Q: What is the target, and where does the binder sit on it?

A: It is a MerR family transcriptional regulator from Actinomycetota, possibly just one domain. The site is mostly helical, mixing leucines with charged side chains. All structures and binding outcomes here are computed predictions, not assay measurements.

Q: The target sequence is: MTPTLPSVAPNSGPVSLRISEAAAQAGTSTRTLRYYEELGLLRPSRHSVGGARRYTEDDVARLRRIRELQELLGFDLGEIGDILRNEDQLAELRNEVQAGVTPERHRQILDEAMEINNRLRALVRAKQDRLQVMMQELEAKARRYRARFKELDTGSGAASRSRASG

The starting design, an 83-residue minibinder, is: SEVRRRFDEVLDEARRFVREHLGGRPKLAAFFEEPLDSAERRFNRAAASGAAGGAAEEEVLNKLSFIFSVAERYFREQRDNPL

Here is the predicted structure of the unmutated complex.
Amino acid sequence: MTPTLPSVAPNSGPVSLRISEAAAQAGTSTRTLRYYEELGLLRPSRHSVGGARRYTEDDVARLRRIRELQELLGFDLGEIGDILRNEDQLAELRNEVQAGVTPERHRQILDEAMEINNRLRALVRAKQDRLQVMMQELEAKARRYRARFKELDTGSGAASRSRASG
Amino acid sequence: SEVRRRFDEVLDEARRFVREHLGGRPKLAAFFEEPLDSAERRFNRAAASGAAGGAAEEEVLNKLSFIFSVAERYFREQRDNPL
């Protein structure tokens, strides 16, 4: 299941990059960039007159955002797709406010933005909860190891008396 | 070496940026300081190994530059959200 994340197109970076240039600017490989396209995480690319795929500064920024979510925050690509869909919705609302809105529309936008933000918070909370389970298990192991040390120290006294050091 | 010099410059710049612009939010600053420190350790390991004409060092420099760019974006977004 591949989430589709169309953005309103201004692929409007004035710069038109080939795939190798876009990948290099994002600090990734062309193979990785193609993979993200295949998964629907990037906007549909444009093609030059000769059919070569072309990318904008917005595409590079998107690639960097995917890298951040994966490499620094540890989300998988499905989670990243969900996050990006919600972030795209917030970006659209932000653009509408910047273009000018009535106070009544602005209130509606804030209500919508809050709902989107709550969905994003839920996605992050789910990951936090999974990591907390792991932390709790590690803490339980630490407690168990400390108890075992105490057992060995008590039994060590007995074992030392029973082991002739001769 | 040339890649060592570039790495040291970028690392110093990134550390200064985090301290100066994100230091008022200690948890956020720490979030970036950890991977910057890790990048330094990884670079030193890669340089000590002597492998492959500096390719491993360049990869770590790429990661360092990326971490820095993320810190810069956090600062801008903190400042610039119209919502």

That is our baseline. In its helix 3, Lys63 forms a salt bridge with target Glu71, Phe66 lies against target Arg64, Arg67, Glu68 and Leu72, and Tyr74 touches and hydrogen-bonds to target Glu68. Suppose I say that K63N, F66L and Y74T together impair recognition. True?

A: True, predicted recognition is severely impaired, and no reliable pose emerges. Losing a charge and two aromatic rings probably strips away much of this helix's grip, though the blame cannot be apportioned.

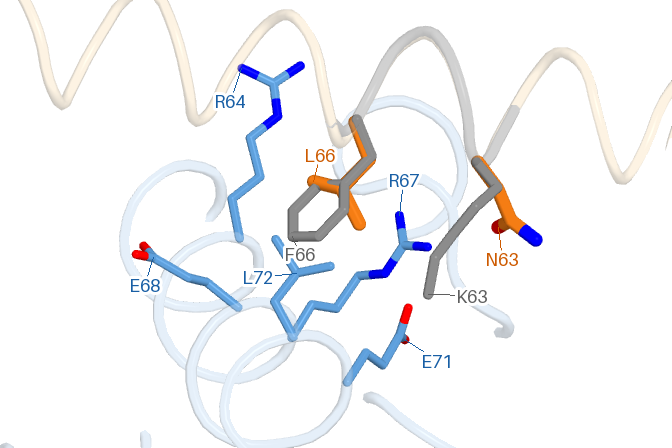
F66L and K63N are overlaid on the baseline pose near target Arg64, Arg67, Glu68, Glu71 and Leu72, with old side chains gray, new ones orange and target residues blue. Only one of the repeated predictions is pictured each time, with dashes for its possible hydrogen bonds; the text follows the consensus of the predictions, so the two can differ.

Q: Binder Phe31, in helix 2, rests on target Leu73. Assess whether F31I damages binding.

A: It does; predicted binding suffers, and the binder's placement becomes uncertain. Isoleucine is still hydrophobic, so the ring's reach or flat shape may be what counts.

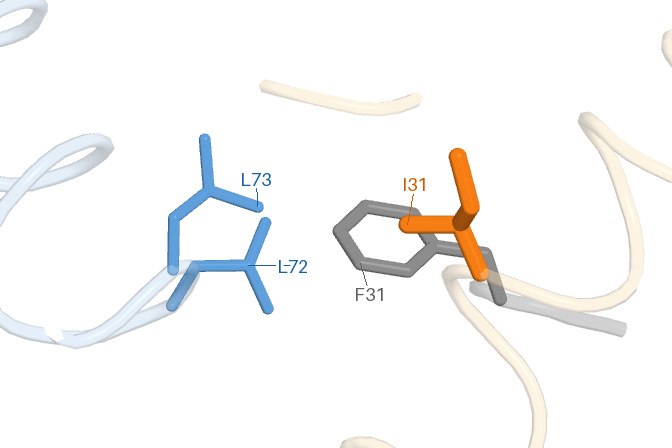
F31I is shown beside target Leu72 and Leu73.

Q: Leu83, at the tip of the binder's terminal loop, touches target Arg94. What does L83W do to affinity?

A: It sharply reduces predicted affinity, leaving no dependable pose. Perhaps the bulky indole cannot be accommodated as this design sits.

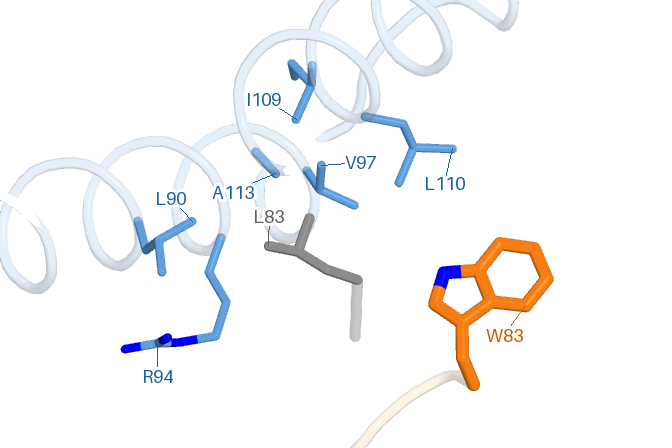
L83W is overlaid on the baseline pose near target Leu90, Arg94, Val97 and Ala113.

Q: Binder Asn62, in helix 3, touches Gly27 in a target loop, while Lys63 pairs with target Glu71 and Leu83 meets target Arg94. Does a variant with N62H, K63L and L83K gain or lose affinity?

A: It is predicted to lose a great deal, with no clear docking arrangement. The salt bridge partner is gone, and target Arg94 may repel the new lysine, but neither effect is isolated.

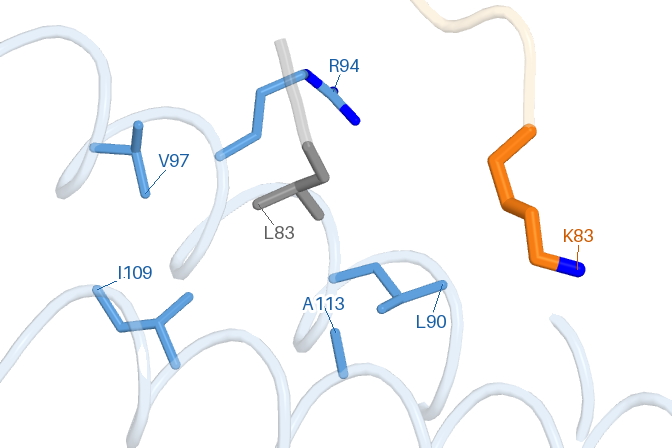
L83K is overlaid on the baseline pose near target Leu90, Arg94, Val97 and Ile109.

Q: Binder Tyr74 hydrogen-bonds to target Glu68 and leans against it. Would Y74E strengthen the grip?

A: No, the modelled grip is far weaker, and the pose is unresolved. Glutamate removes the ring and hydroxyl, and probably sets one negative charge against another.

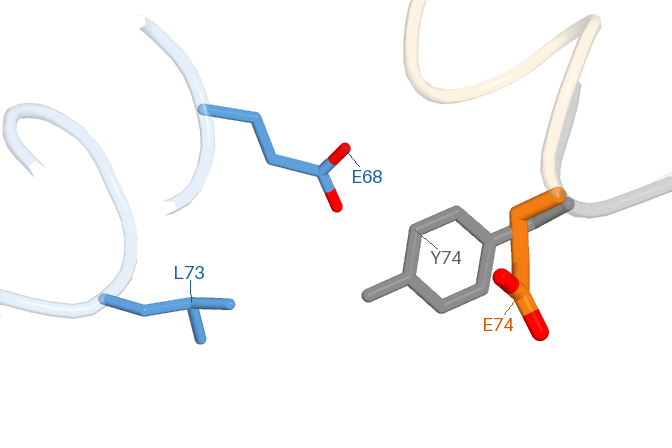
Y74E is overlaid on the baseline pose near target Glu68 and Leu73.

Q: Pro82, in the binder's terminal loop, contacts target Arg94 and Gln98. Does P82F enhance binding?

A: No, it greatly reduces predicted binding, and the binder cannot be placed reliably. Proline restricts the backbone, so replacing it may loosen the tail.

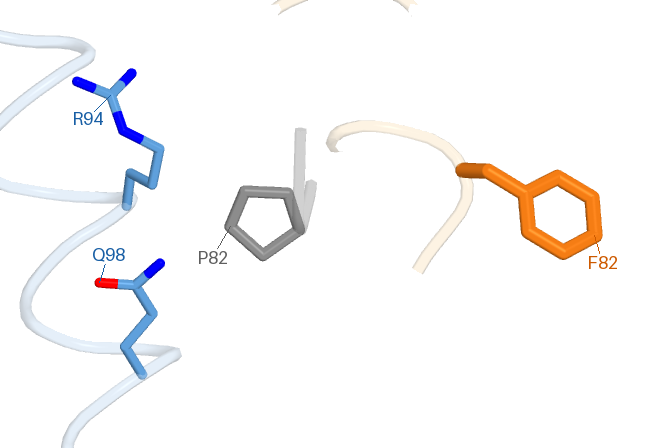
P82F is overlaid on the baseline pose near target Arg94 and Gln98.

Q: Binder Phe31 touches target Leu73, Phe66 covers the target patch from Arg64 to Leu72, and Val70, in helix 3, meets target Glu68 and Leu72. Combining F31I, F66E and V70T would impair recognition. True?

A: True, computed recognition is badly impaired, with no trustworthy pose. F31I is already unfavorable alone, and putting charged or polar groups against target Leu72 plausibly adds to the cost.

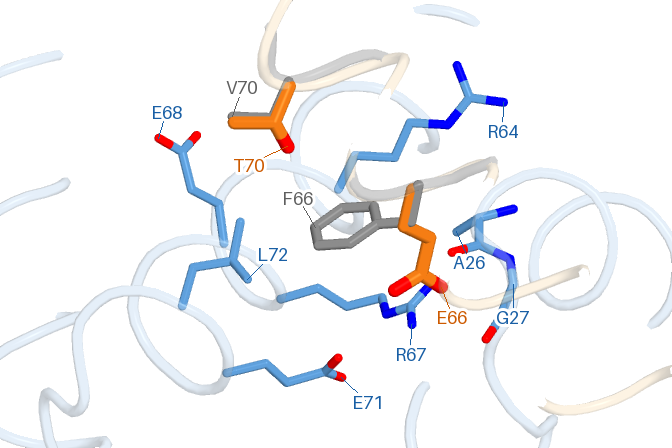
F66E and V70T are overlaid on the baseline pose near target Arg64, Arg67, Glu68 and Leu72.

Q: Take the binder's Phe31 on target Leu73, Lys63 on target Glu71, and Pro82 on target Arg94 and Gln98. Assess whether F31A, K63F and P82Y together damage binding.

A: They do; predicted binding suffers heavily, and the new contacts are uncertain. Three separate footholds change at once, so any of them could be responsible.

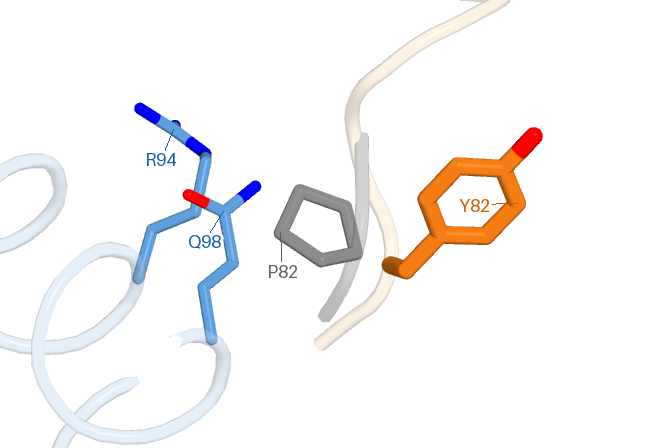
P82Y is shown beside target Arg94 and Gln98.

Q: Binder Pro35, in helix 2, has no consistent contact with the target. What does P35H do to affinity?

A: It raises predicted affinity. His35 now rests against target Leu72, although binder Pro82 loses touch with target Gln98. The gain may come from the added contact, from relieving a helix of proline, or both. P35H joins the baseline.

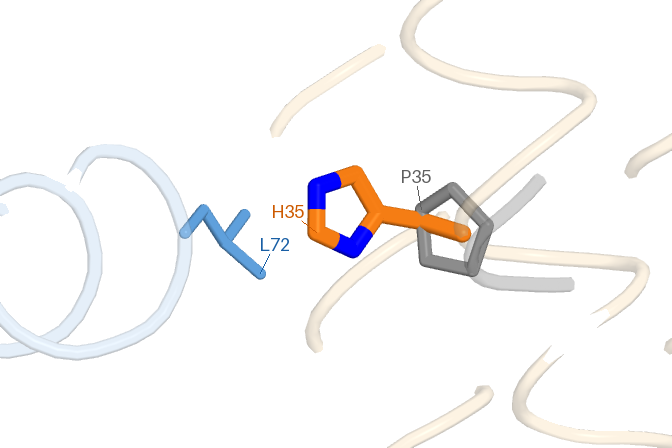
P35H is shown beside target Leu72.

Q: In this baseline, Lys63 pairs with target Glu71, Tyr74 hydrogen-bonds to target Glu68, and Leu83 touches target Arg94 and Val97. Tell me whether a variant with K63Y, Y74N and L83Q gains or loses affinity.

A: It loses much of its predicted affinity and has no convincing pose. A missing charge, a shorter hydrogen-bond donor and a more polar tail could each contribute.

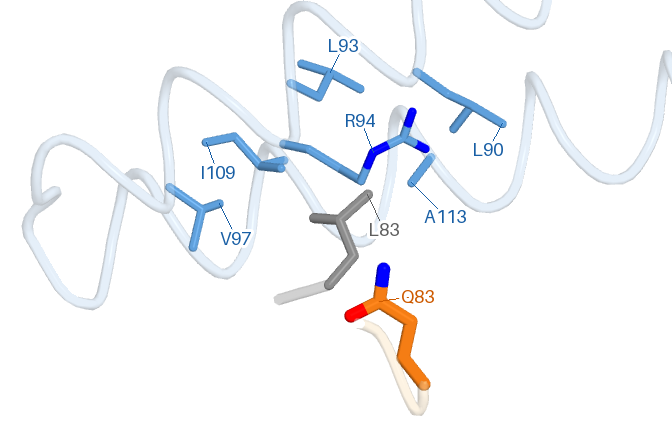
L83Q is overlaid on the baseline pose near target Leu90, Leu93, Arg94 and Val97.

Q: Binder Pro82 now touches just Arg94 on the target. Would P82E strengthen the grip?

A: No, the expected grip is much weaker, with no settled placement, even though glutamate could in principle pair with arginine. An aromatic and an acidic replacement both fare poorly, which suggests that proline's backbone shape matters.

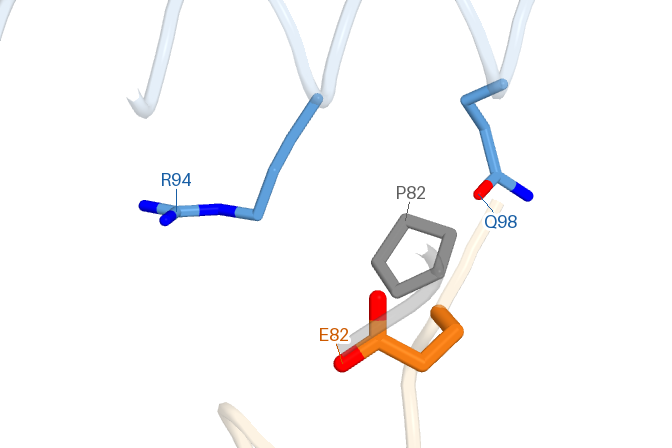
P82E is overlaid on the baseline pose near target Arg94 and Gln98.

Q: Binder His35 lies against target Leu72. Does H35L enhance binding?

A: No, predicted binding is essentially unaltered. Leucine touches the same target residue, so histidine's particular chemistry seems dispensable. The baseline keeps His35.

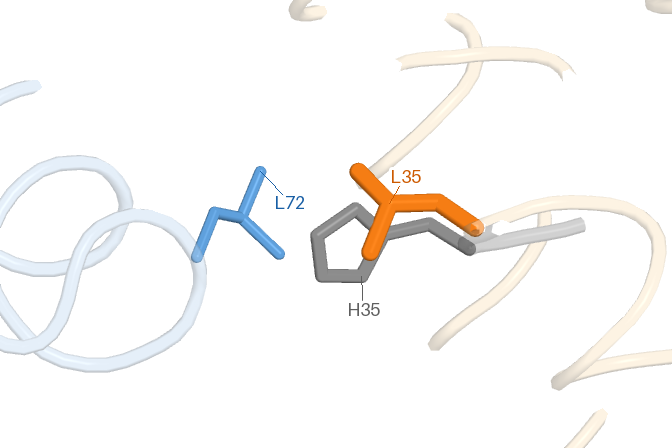
H35L is shown beside target Leu72.

Q: Binder Ala29 and Ala39, in helix 2, and Phe75, in helix 3, make no lasting target contact. A29V, A39V and F75Y together would impair recognition. True?

A: Not true; predicted recognition improves. The new residues make no lasting target contact either, so the contacts do not explain the gain, and no single substitution can be credited. All three enter the baseline.

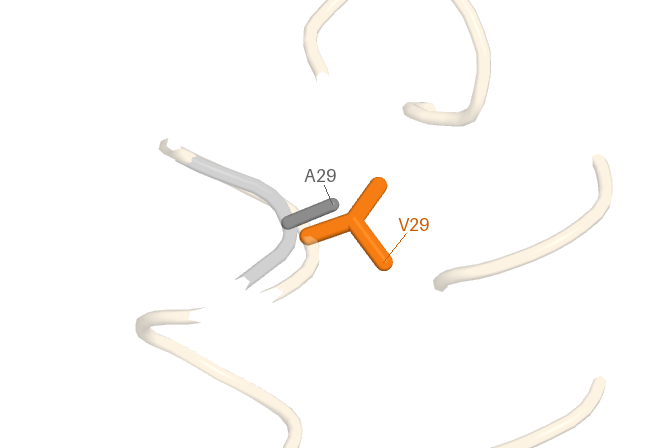
A29V is shown, with no target residue near enough to draw.

Q: Binder Glu57, in helix 3, and Asp80, in the terminal loop, lack stable target contacts, while Leu83 touches target Arg94. Assess whether E57M, D80M and L83W together damage binding.

A: They don't; predicted binding improves greatly. The pose shifts, and Trp83 nestles against target Leu90, Leu93, Arg94 and Ala113, with a backbone hydrogen bond to target His106. Binder Asn62 gains a hydrogen bond to the backbone of target Gly27. Neither methionine engages the target steadily. All three substitutions are carried forward.

The broad indole seems suited to this largely hydrophobic patch, yet L83W alone is strongly unfavorable in the starting design. The methionines or the substitutions kept from earlier rounds may let it fit, so tryptophan cannot take sole credit.

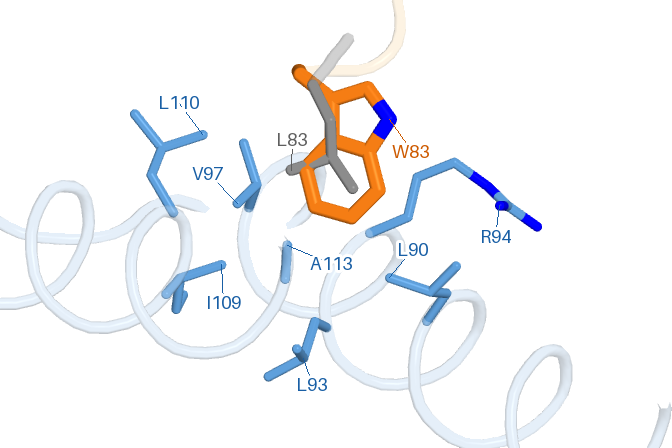
L83W is shown among target Leu90, Leu93, Arg94, Val97, Ile109, Leu110 and Ala113.

Q: Binder Phe31 now contacts target Leu72 and Leu73, whereas Tyr75 and Arg76, in helix 3, have no regular target partner. What do F31H, Y75P and R76Q do to affinity?

A: They reduce predicted affinity steeply, and no pose is well defined. Histidine may be too polar for the leucines, and proline may disrupt helix 3, but this round cannot separate the causes. The baseline stands.

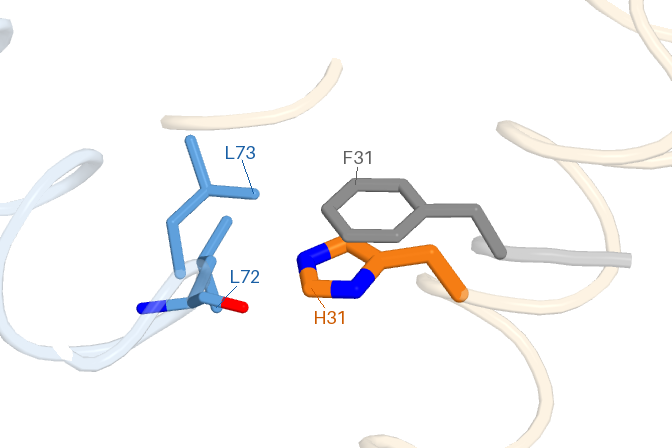
F31H is overlaid on the baseline pose near target Leu72 and Leu73.

Q: Which design comes out best overall?

A: The one carrying A29V, P35H, A39V, E57M, F75Y, D80M and L83W. It is predicted to bind far better than the start, and its interface is modelled with confidence.

Its sequence is: SEVRRRFDEVLDEARRFVREHLGGRPKLVAFFEEHLDSVERRFNRAAASGAAGGAAMEEVLNKLSFIFSVAERYYREQRMNPW

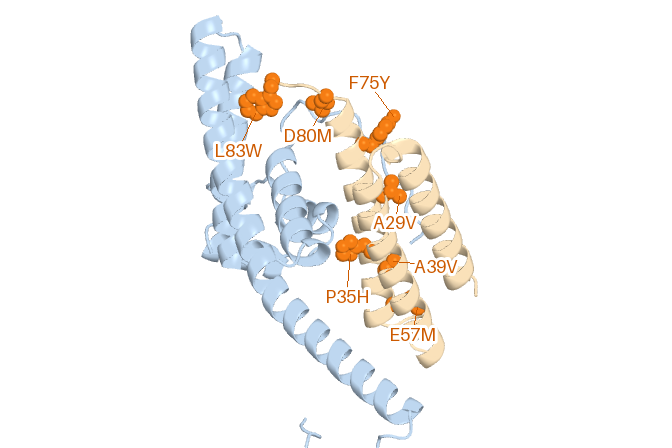
The whole final complex is shown with the target pale blue, the binder pale orange and side chains that differ from the start as orange spheres.

Q: What does this target want from a binder?

A: The predictions favor hydrophobic cover for target Leu72 and Leu73, supplied by binder Phe31, Phe66 and Val70, with histidine or leucine in place of proline at binder position 35. Around that patch they favor polar partners: binder Asn62 for target Gly27 and Arg67, Lys63 for target Glu71, and Arg73 and Tyr74 for target Glu68. The evidence has limits, since binder positions 62, 63, 66 and 70 change only in combinations, and Arg73, which also lies near the like-charged target Arg65, is never varied.

In the binder's tail, they favor Pro82 against target Arg94, and Trp83 against the patch around target Leu90 and Leu93, though the tryptophan is favored only alongside the other retained substitutions. They argue against trading binder Phe31 for isoleucine, placing an acid at binder position 74, replacing Pro82, or removing several established contacts at once.